Target, a DUF924 family protein from Salinivibrio kushneri: MTALCKAGLAKGDDQALTPLQRVFFYLPLEHAEEETDQEEALFRFDQLRQQVSGEATAWYQQCFDYAHQHYDIIATFGRFPHRNAVMGRLSTPEERLWLSETDQHFGQG

Starting design, a 74-residue minibinder: SLARFLRRQVRRYQRQAADDPVISRILQEAASVVDRIAAVEDDDGDDDEAELLALLGELLPIYPRIYDQGHSFQ

A model of the two together, with the target as the first chain:
């Protein structure tokens, strides 16, 4: 999932992209079950929200907040508990409690 | 252009997931939104940033549906 993005980041390919293109370039990192990938995503979305101005500012803030939410989940559990069923993984008691309280499925816009 | 960039990304995922009909259907939804983004970008230079951002707001939630399917892209 993240291999193309990470290879491009190593070469600096994202630097030639517009801010909107960068949002979609970084998305694989935000959805990875790896803390280092999540840290990179959060850093990149934070840079984007600081670089933009005008009427799009609120939109980029929402992108950063969304990235932060993903980061918090991985920092807490090391994985996305909402993927456990489809991936055939048993949820821990803490993950089951989280799932029951949030009923959160990212991408339900 | 933004639409060209997005179309390349969606097509890359489509090639990697060609044997998965669930992911392929989700990617067709993404491609349809990208076509609408392209239409806004091609319209008469008076692009409404709000309309573009609204379409991007339709597109963004489709990506987690792809990533959450539990299939790996190579």
């Amino acid at each position: 999932m993240t291999a193309l993005c990470k290879a491009g980041l190593a070469k600096g390919d994202d630097q030639a992209l517009t801010p909107l293109q960068r949002v979609f370039f970084y998305l694989p990192l935000e959805h990875a079950e790896e803390e280092t990938d999540q840290e990179e995503a959060l850093f990149r979305f934070d840079q984007l929200r600081q670089q933009v101005s005008g009427e799009a500012t609120a939109w980029y803030q929402q992108c950063f907040d969304y990235a932060h939410q993903h980061y918090d989940i991985i920092a807490t559990f090391g994985r996305f508990p909402h993927r456990n069923a489809v991936m055939g993984r048993l949820s821990t008691p803490e993950e089951r409690l989280w799932l029951s309280e949030t009923d959160q499925h990212f991408g339900q816009g | 252009s933004l639409a060209r960039f997005l179309r390349r990304q969606v097509r890359r995922y489509q090639r990697q997931a060609a044997d998965d009909p669930v992911i392929s259907r989700i990617l067709q939804e993404a491609a349809s939104v990208v076509d609408r983004i392209a239409a806004v970008e091609d319209d008469d230079g008076d692009d409404d940033e709000a309309e573009l951002l609204a379409l991007l707001g339709e597109l963004l939630p489709i990506y987690p549906r792809i990533y959450d399917q539990g299939h790996s892209f190579q």

The site is mostly helical, with a hydrophobic patch formed by target Leu20, Phe24, Leu27 and Trp59, and a polar region including His31, His82 and Arg83. The binder covers it with helices 1 and 3, while its tail meets target Met1. All structures and binding outcomes here are computed predictions, with no experiments behind them.

## Candidate 1: D20N/Q69T

The D20N/Q69T variant's predicted affinity rises above that of the starting design. Binder loop residue 20 loses its charge but has no stable target contact either way, and Thr69 on helix 3 grazes target Val86 as glutamine did. Binder Phe73 gains packing against target Met1, though nothing clearly explains the improvement. This becomes the incumbent.

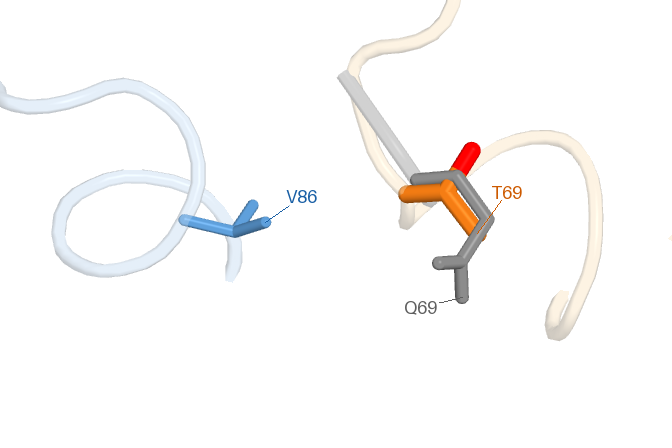
Q69T beside target Val86, with the old side chain gray, the new one orange and target residues blue. Throughout, dashed lines are the polar contacts of just the one model drawn; some don't hold up in repeat predictions, and the text doesn't count them.

## Candidate 2: L2Y/D68M

With L2Y/D68M, affinity is expected to drop sharply. In the incumbent, Leu2 on helix 1 rests against target Leu20 and Gln21, while Asp68 on helix 3 hydrogen-bonds to target His82 and forms a salt bridge with Arg83. The variant cannot be placed reliably, so its contacts are unknown, but methionine cannot supply that charge pair.

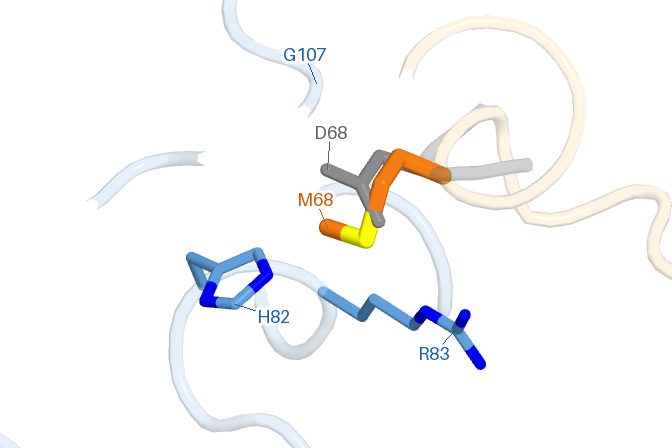
D68M with target His82, Arg83 and Gly107.

## Candidate 3: D68G/F73H

The binder bearing D68G/F73H is predicted to stick far worse than the incumbent. Gly68 gives up the hydrogen bond and salt bridge, only brushing target Arg83 and Val86. In the tail, His73 loses the packing and backbone pairing that phenylalanine had with target Met1. Either loss could be responsible.

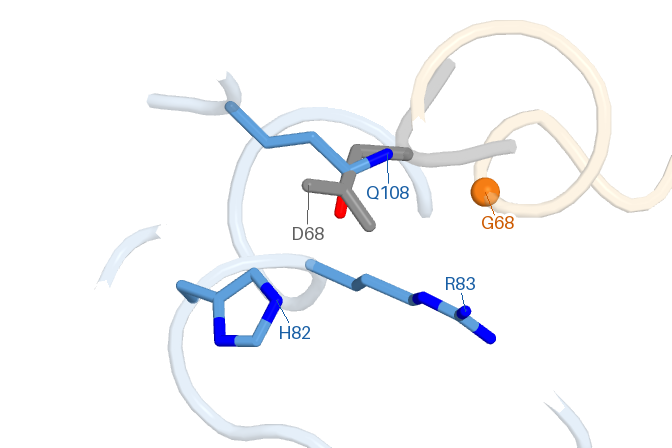
D68G with target His82, Arg83 and Gln108.

## Candidate 4: P61G/P64A

For P61G/P64A, the computed call on binding is favorable. Binder position 61 still has no steady contact, and position 64 still skims target His31 and Tyr66. Prolines disrupt helical hydrogen bonding, so removing them may let helix 3 settle better. Binder Leu60 now reaches target Val23, and binder Leu53 and Tyr67 gain backbone hydrogen bonds to target Trp59 and Arg83, respectively, although some packing is lost elsewhere. Both edits carry forward.

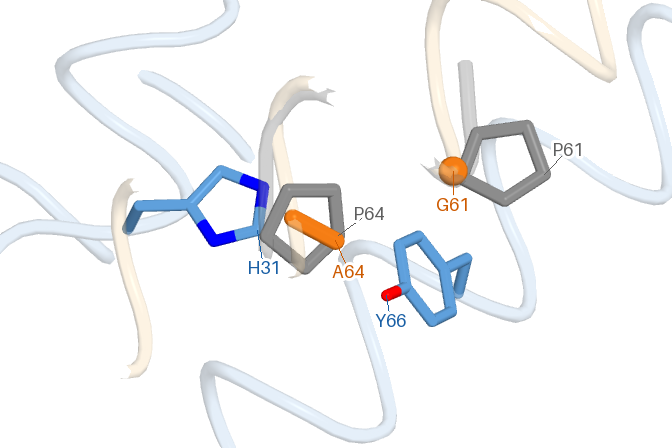
P61G/P64A with target His31 and Tyr66.

## Candidate 5: R12M/L53W

The R12M/L53W variant's modelled affinity sinks far below the incumbent's. Met12 on helix 1 packs against target Leu4, which arginine only grazed. Trp53 on helix 3 keeps leucine's contacts with target Ala56 and Trp59 and adds Leu20, but the backbone hydrogen bond disappears and binder Leu60 leaves target Val23. The large ring may unseat the helix.

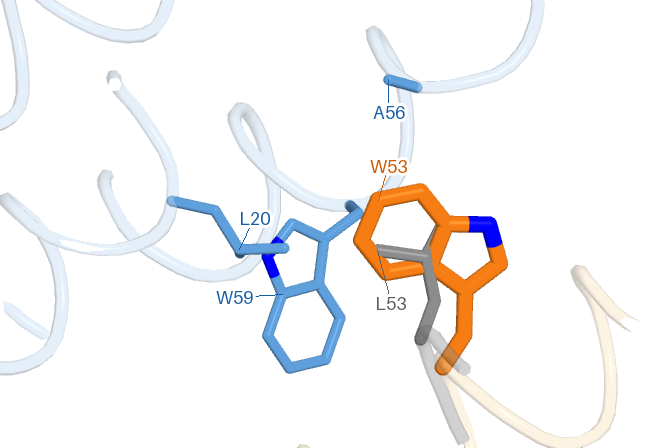
L53W with target Leu20, Ala56 and Trp59.

## Candidate 6: L53Y/Y67L

With L53Y/Y67L, predicted affinity decreases steeply. Binder Tyr53 also reaches target Leu20 and loses the hydrogen bond to Trp59. Further along helix 3, Leu67 keeps target His31 and Arg83 and picks up Met1, but gives up tyrosine's packing against Leu27 and Pro28, perhaps for lack of reach.

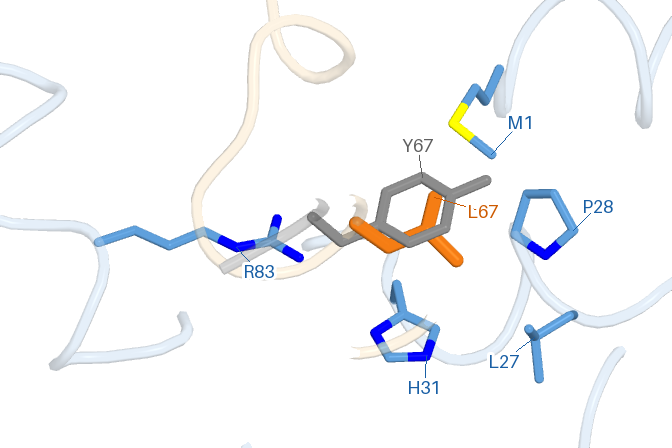
Y67L with target Met1, Leu27, Pro28, His31 and Arg83.

## Candidate 7: R12D/Q74M

The binder bearing R12D/Q74M is expected to hold the target less well than the incumbent. Asp12 loses arginine's light touch on target Leu4, while terminal Met74 packs against target Met1 more fully than glutamine did. Helix 3 also sheds contacts with target Val23, His82 and Arg83, which may outweigh the tail's gain.

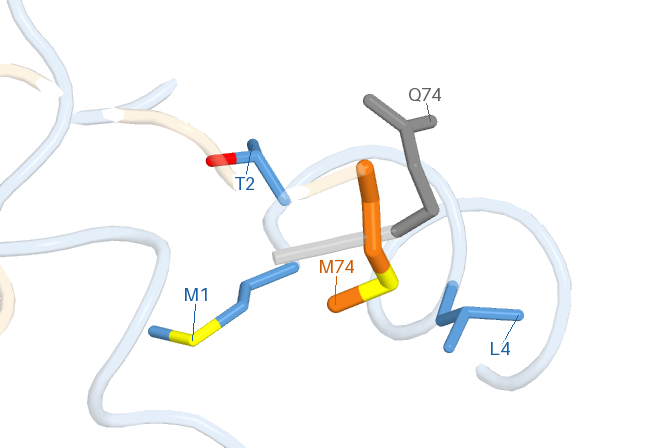
Q74M with target Met1, Thr2 and Leu4.

## Candidate 8: L53Y/S72Y

The predicted effect of L53Y/S72Y on binding is unfavorable. Binder loop residue 72 lies against target Met1 as either serine or tyrosine. Tyr53 again adds target Leu20 while losing the Trp59 hydrogen bond, and helix 3 loses its Val23 packing and backbone bond to Arg83. The drop is milder than in candidate 6, suggesting that Y67L was costly there, unless S72Y compensates here.

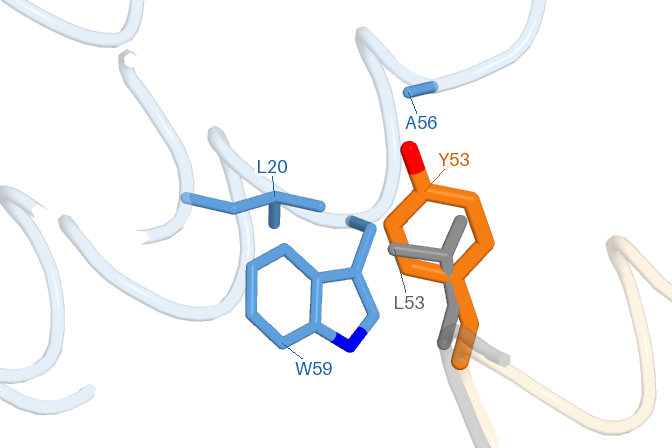
L53Y with target Leu20, Ala56 and Trp59.

## Candidate 9: L53F/G70A

The L53F/G70A variant's computed affinity falls far below the incumbent's. Binder Phe53 repeats the aromatic pattern, gaining target Leu20 and losing the Trp59 hydrogen bond. It has no polar side-chain group, so bulk looks like the shared problem. Ala70, just past helix 3, loses a faint contact with target Met87 and may also restrict the loop.

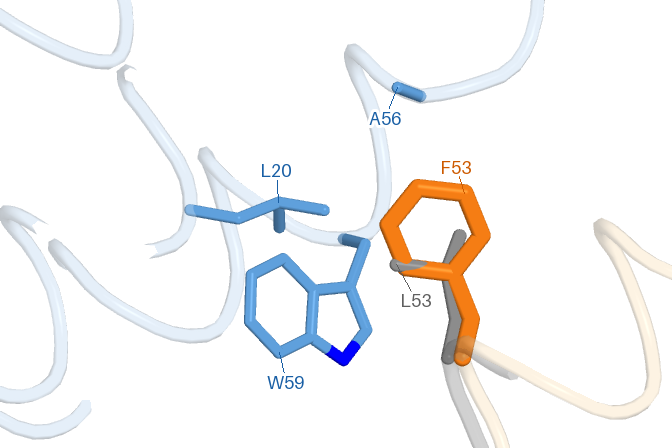
L53F with target Leu20, Ala56 and Trp59.

## Candidate 10: L56E/Q74F

Given L56E/Q74F, affinity is predicted to decrease greatly. Glu56 on helix 3 occupies leucine's place against target Leu20, Phe24 and Trp59, where stripping water from a carboxylate is probably expensive. Binder Leu53 and Leu60 both lose contacts. Phe74 adds packing against target Met1 without rescuing the pair.

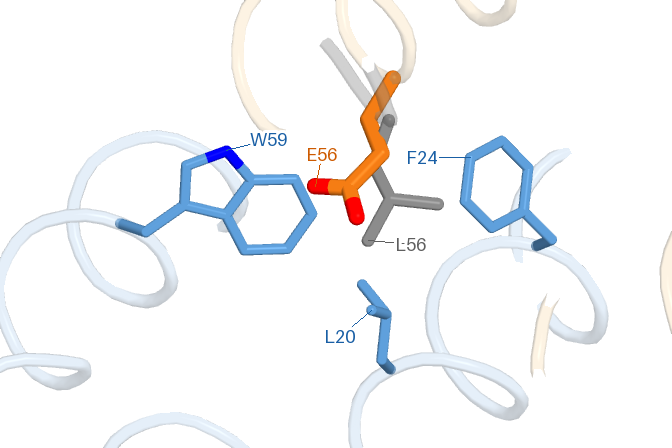
L56E with target Leu20, Phe24 and Trp59.

## Candidate 11: L56T/L60D

The binder carrying L56T/L60D is modelled as sticking much worse than the incumbent. Thr56 lets go of target Leu20. One turn along, binder Leu60 covered target Val23, Phe24, Leu27 and Trp59, whereas Asp60 retains only Leu27. Shorter, polar side chains probably match this greasy surface poorly.

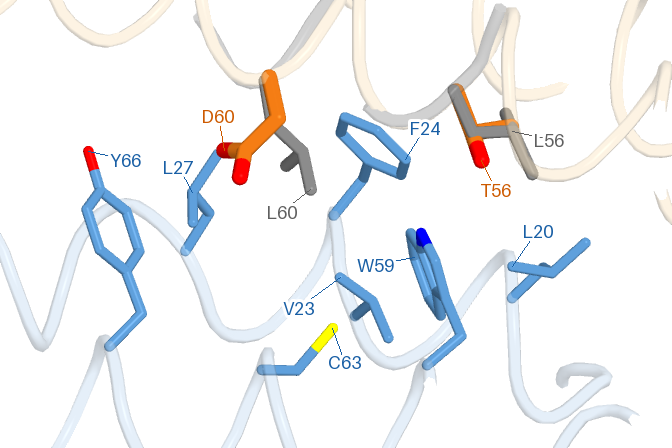
L56T/L60D with target Leu20, Val23, Phe24, Leu27, Trp59, Cys63 and Tyr66.

## Candidate 12: Y63R/Y67H

For Y63R/Y67H, the computed call is strongly unfavorable. On the incumbent's helix 3, Tyr63 covers target Phe24 and Leu27, and Tyr67 covers target Leu27, Pro28 and His31. No trustworthy bound arrangement emerges for the variant. Plausibly, a charged chain and a smaller polar ring cannot replace those broad aromatic faces.

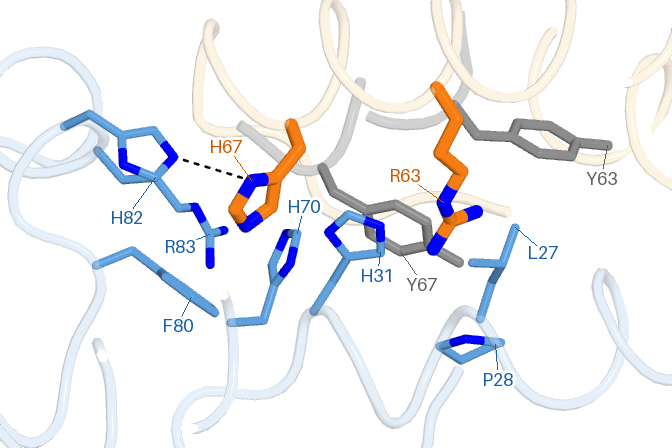
Y63R/Y67H with target Leu27, Pro28, His31, His70, Phe80, His82 and Arg83.

## Candidate 13: L56A/I66V

The L56A/I66V variant's predicted affinity climbs above the incumbent's. Binder Ala56 still meets target Leu20, Phe24 and Trp59, while position 66 on the same helix has no stable contact before or after. Binder Phe5, Leu53 and Tyr67 gain packing against target Phe25, Leu20 and Met1, respectively, and binder Glu49 no longer sits near the like-charged target Glu55. A small nonpolar residue at 56 may allow a snugger fit, despite the loss of the backbone bond to target Arg83, but neither edit is tested alone. Both are kept.

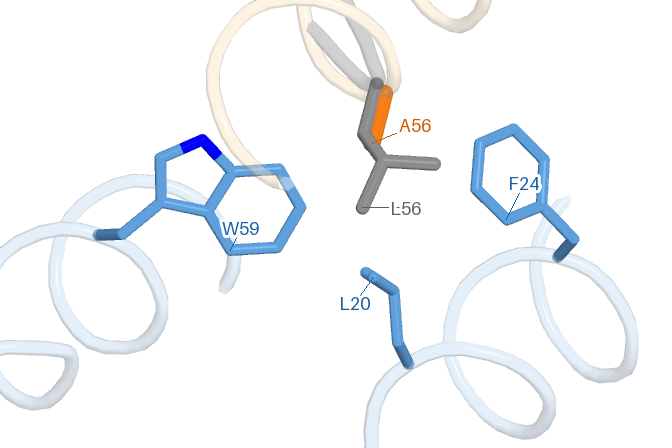
L56A with target Leu20, Phe24 and Trp59.

## Candidate 14: A64L/F73Y

With A64L/F73Y, affinity is expected to decrease. Binder Leu64 extends alanine's glancing contact with target His31 to Tyr66 and His70, without packing firmly. Binder Tyr73 loses both the backbone pairing and the packing with target Met1, as histidine did, making the tail a plausible cause.

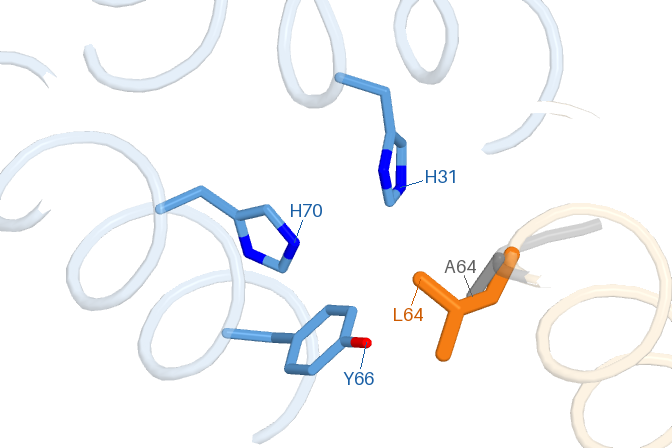
A64L with target His31, Tyr66 and His70.

## Candidate 15: L53V/H71Y

The binder bearing L53V/H71Y is predicted to stick about as well as the incumbent, which stays. Val53 loses target Leu20 and Ala56 but keeps its packing and hydrogen bond with Trp59. In the tail, Tyr71 loses a faint touch on target Met1. Other changes may cancel out: binder Asp68 loses its salt bridge to target Arg83, for example, while binder Tyr67 regains a backbone bond there.

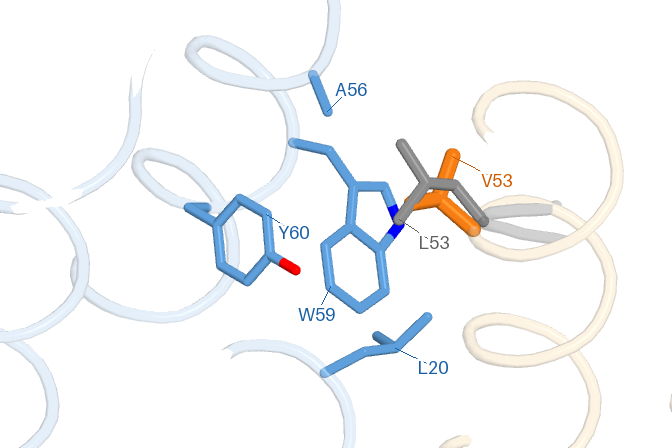
L53V with target Leu20, Ala56, Trp59 and Tyr60.

## Candidate 16: F5H/L59E

The predicted effect of F5H/L59E on binding is heavily unfavorable. The incumbent's Phe5 on helix 1 nestles against target Leu17, Gln21 and Phe25, and its Leu59 on helix 3 against target Phe24. The variant has no dependable modelled placement, but adding polarity to both hydrophobic contacts is a likely cause.

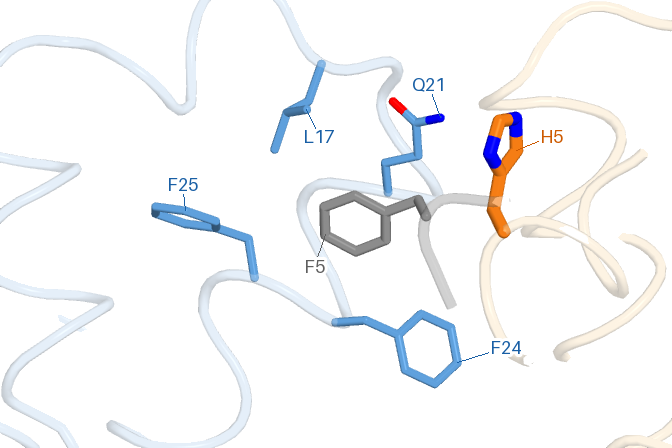
F5H, with the variant laid onto the incumbent's pose, beside target Leu17, Gln21, Phe24 and Phe25.

## What this target wants

The best design is candidate 13, which carries D20N/L56A/P61G/P64A/I66V/Q69T and is predicted to bind far better than the start: SLARFLRRQVRRYQRQAADNPVISRILQEAASVVDRIAAVEDDDGDDDEAELLALAGELLGIYARVYDTGHSFQ

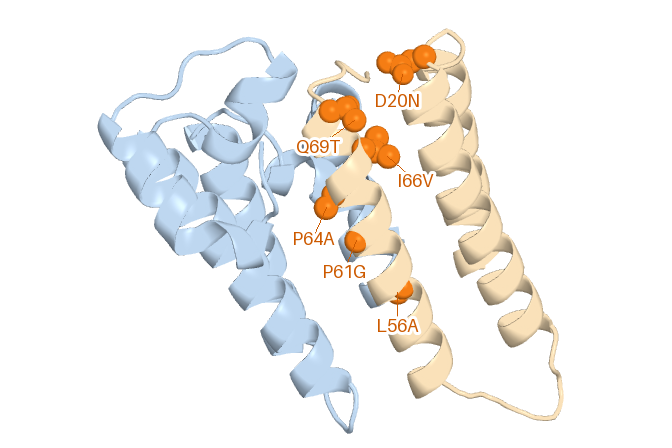
The final complex, with the target pale blue, the binder pale orange and side chains that differ from the start as orange spheres.

The predictions favor a nonpolar binder face over target Leu20, Phe24, Leu27 and Trp59, though paired edits make each preference an inference. On the binder's helix 3, that means leucine or valine at 53, alanine at 56, leucines at 59 and 60, tyrosines at 63 and 67, and no prolines at 61 and 64. Binder Leu2 and Phe5 extend this face from helix 1. Beyond it, the predictions favor binder Asp68 facing target His82 and Arg83, and binder Phe73 against target Met1.

They argue against aromatic bulk at binder position 53, charges at 56, 59, 60 or 63, and more polar rings at 5 or 73. Extra contact from a bigger side chain is no guarantee of better predicted binding, and the fit of helix 3 as a whole seems to matter more.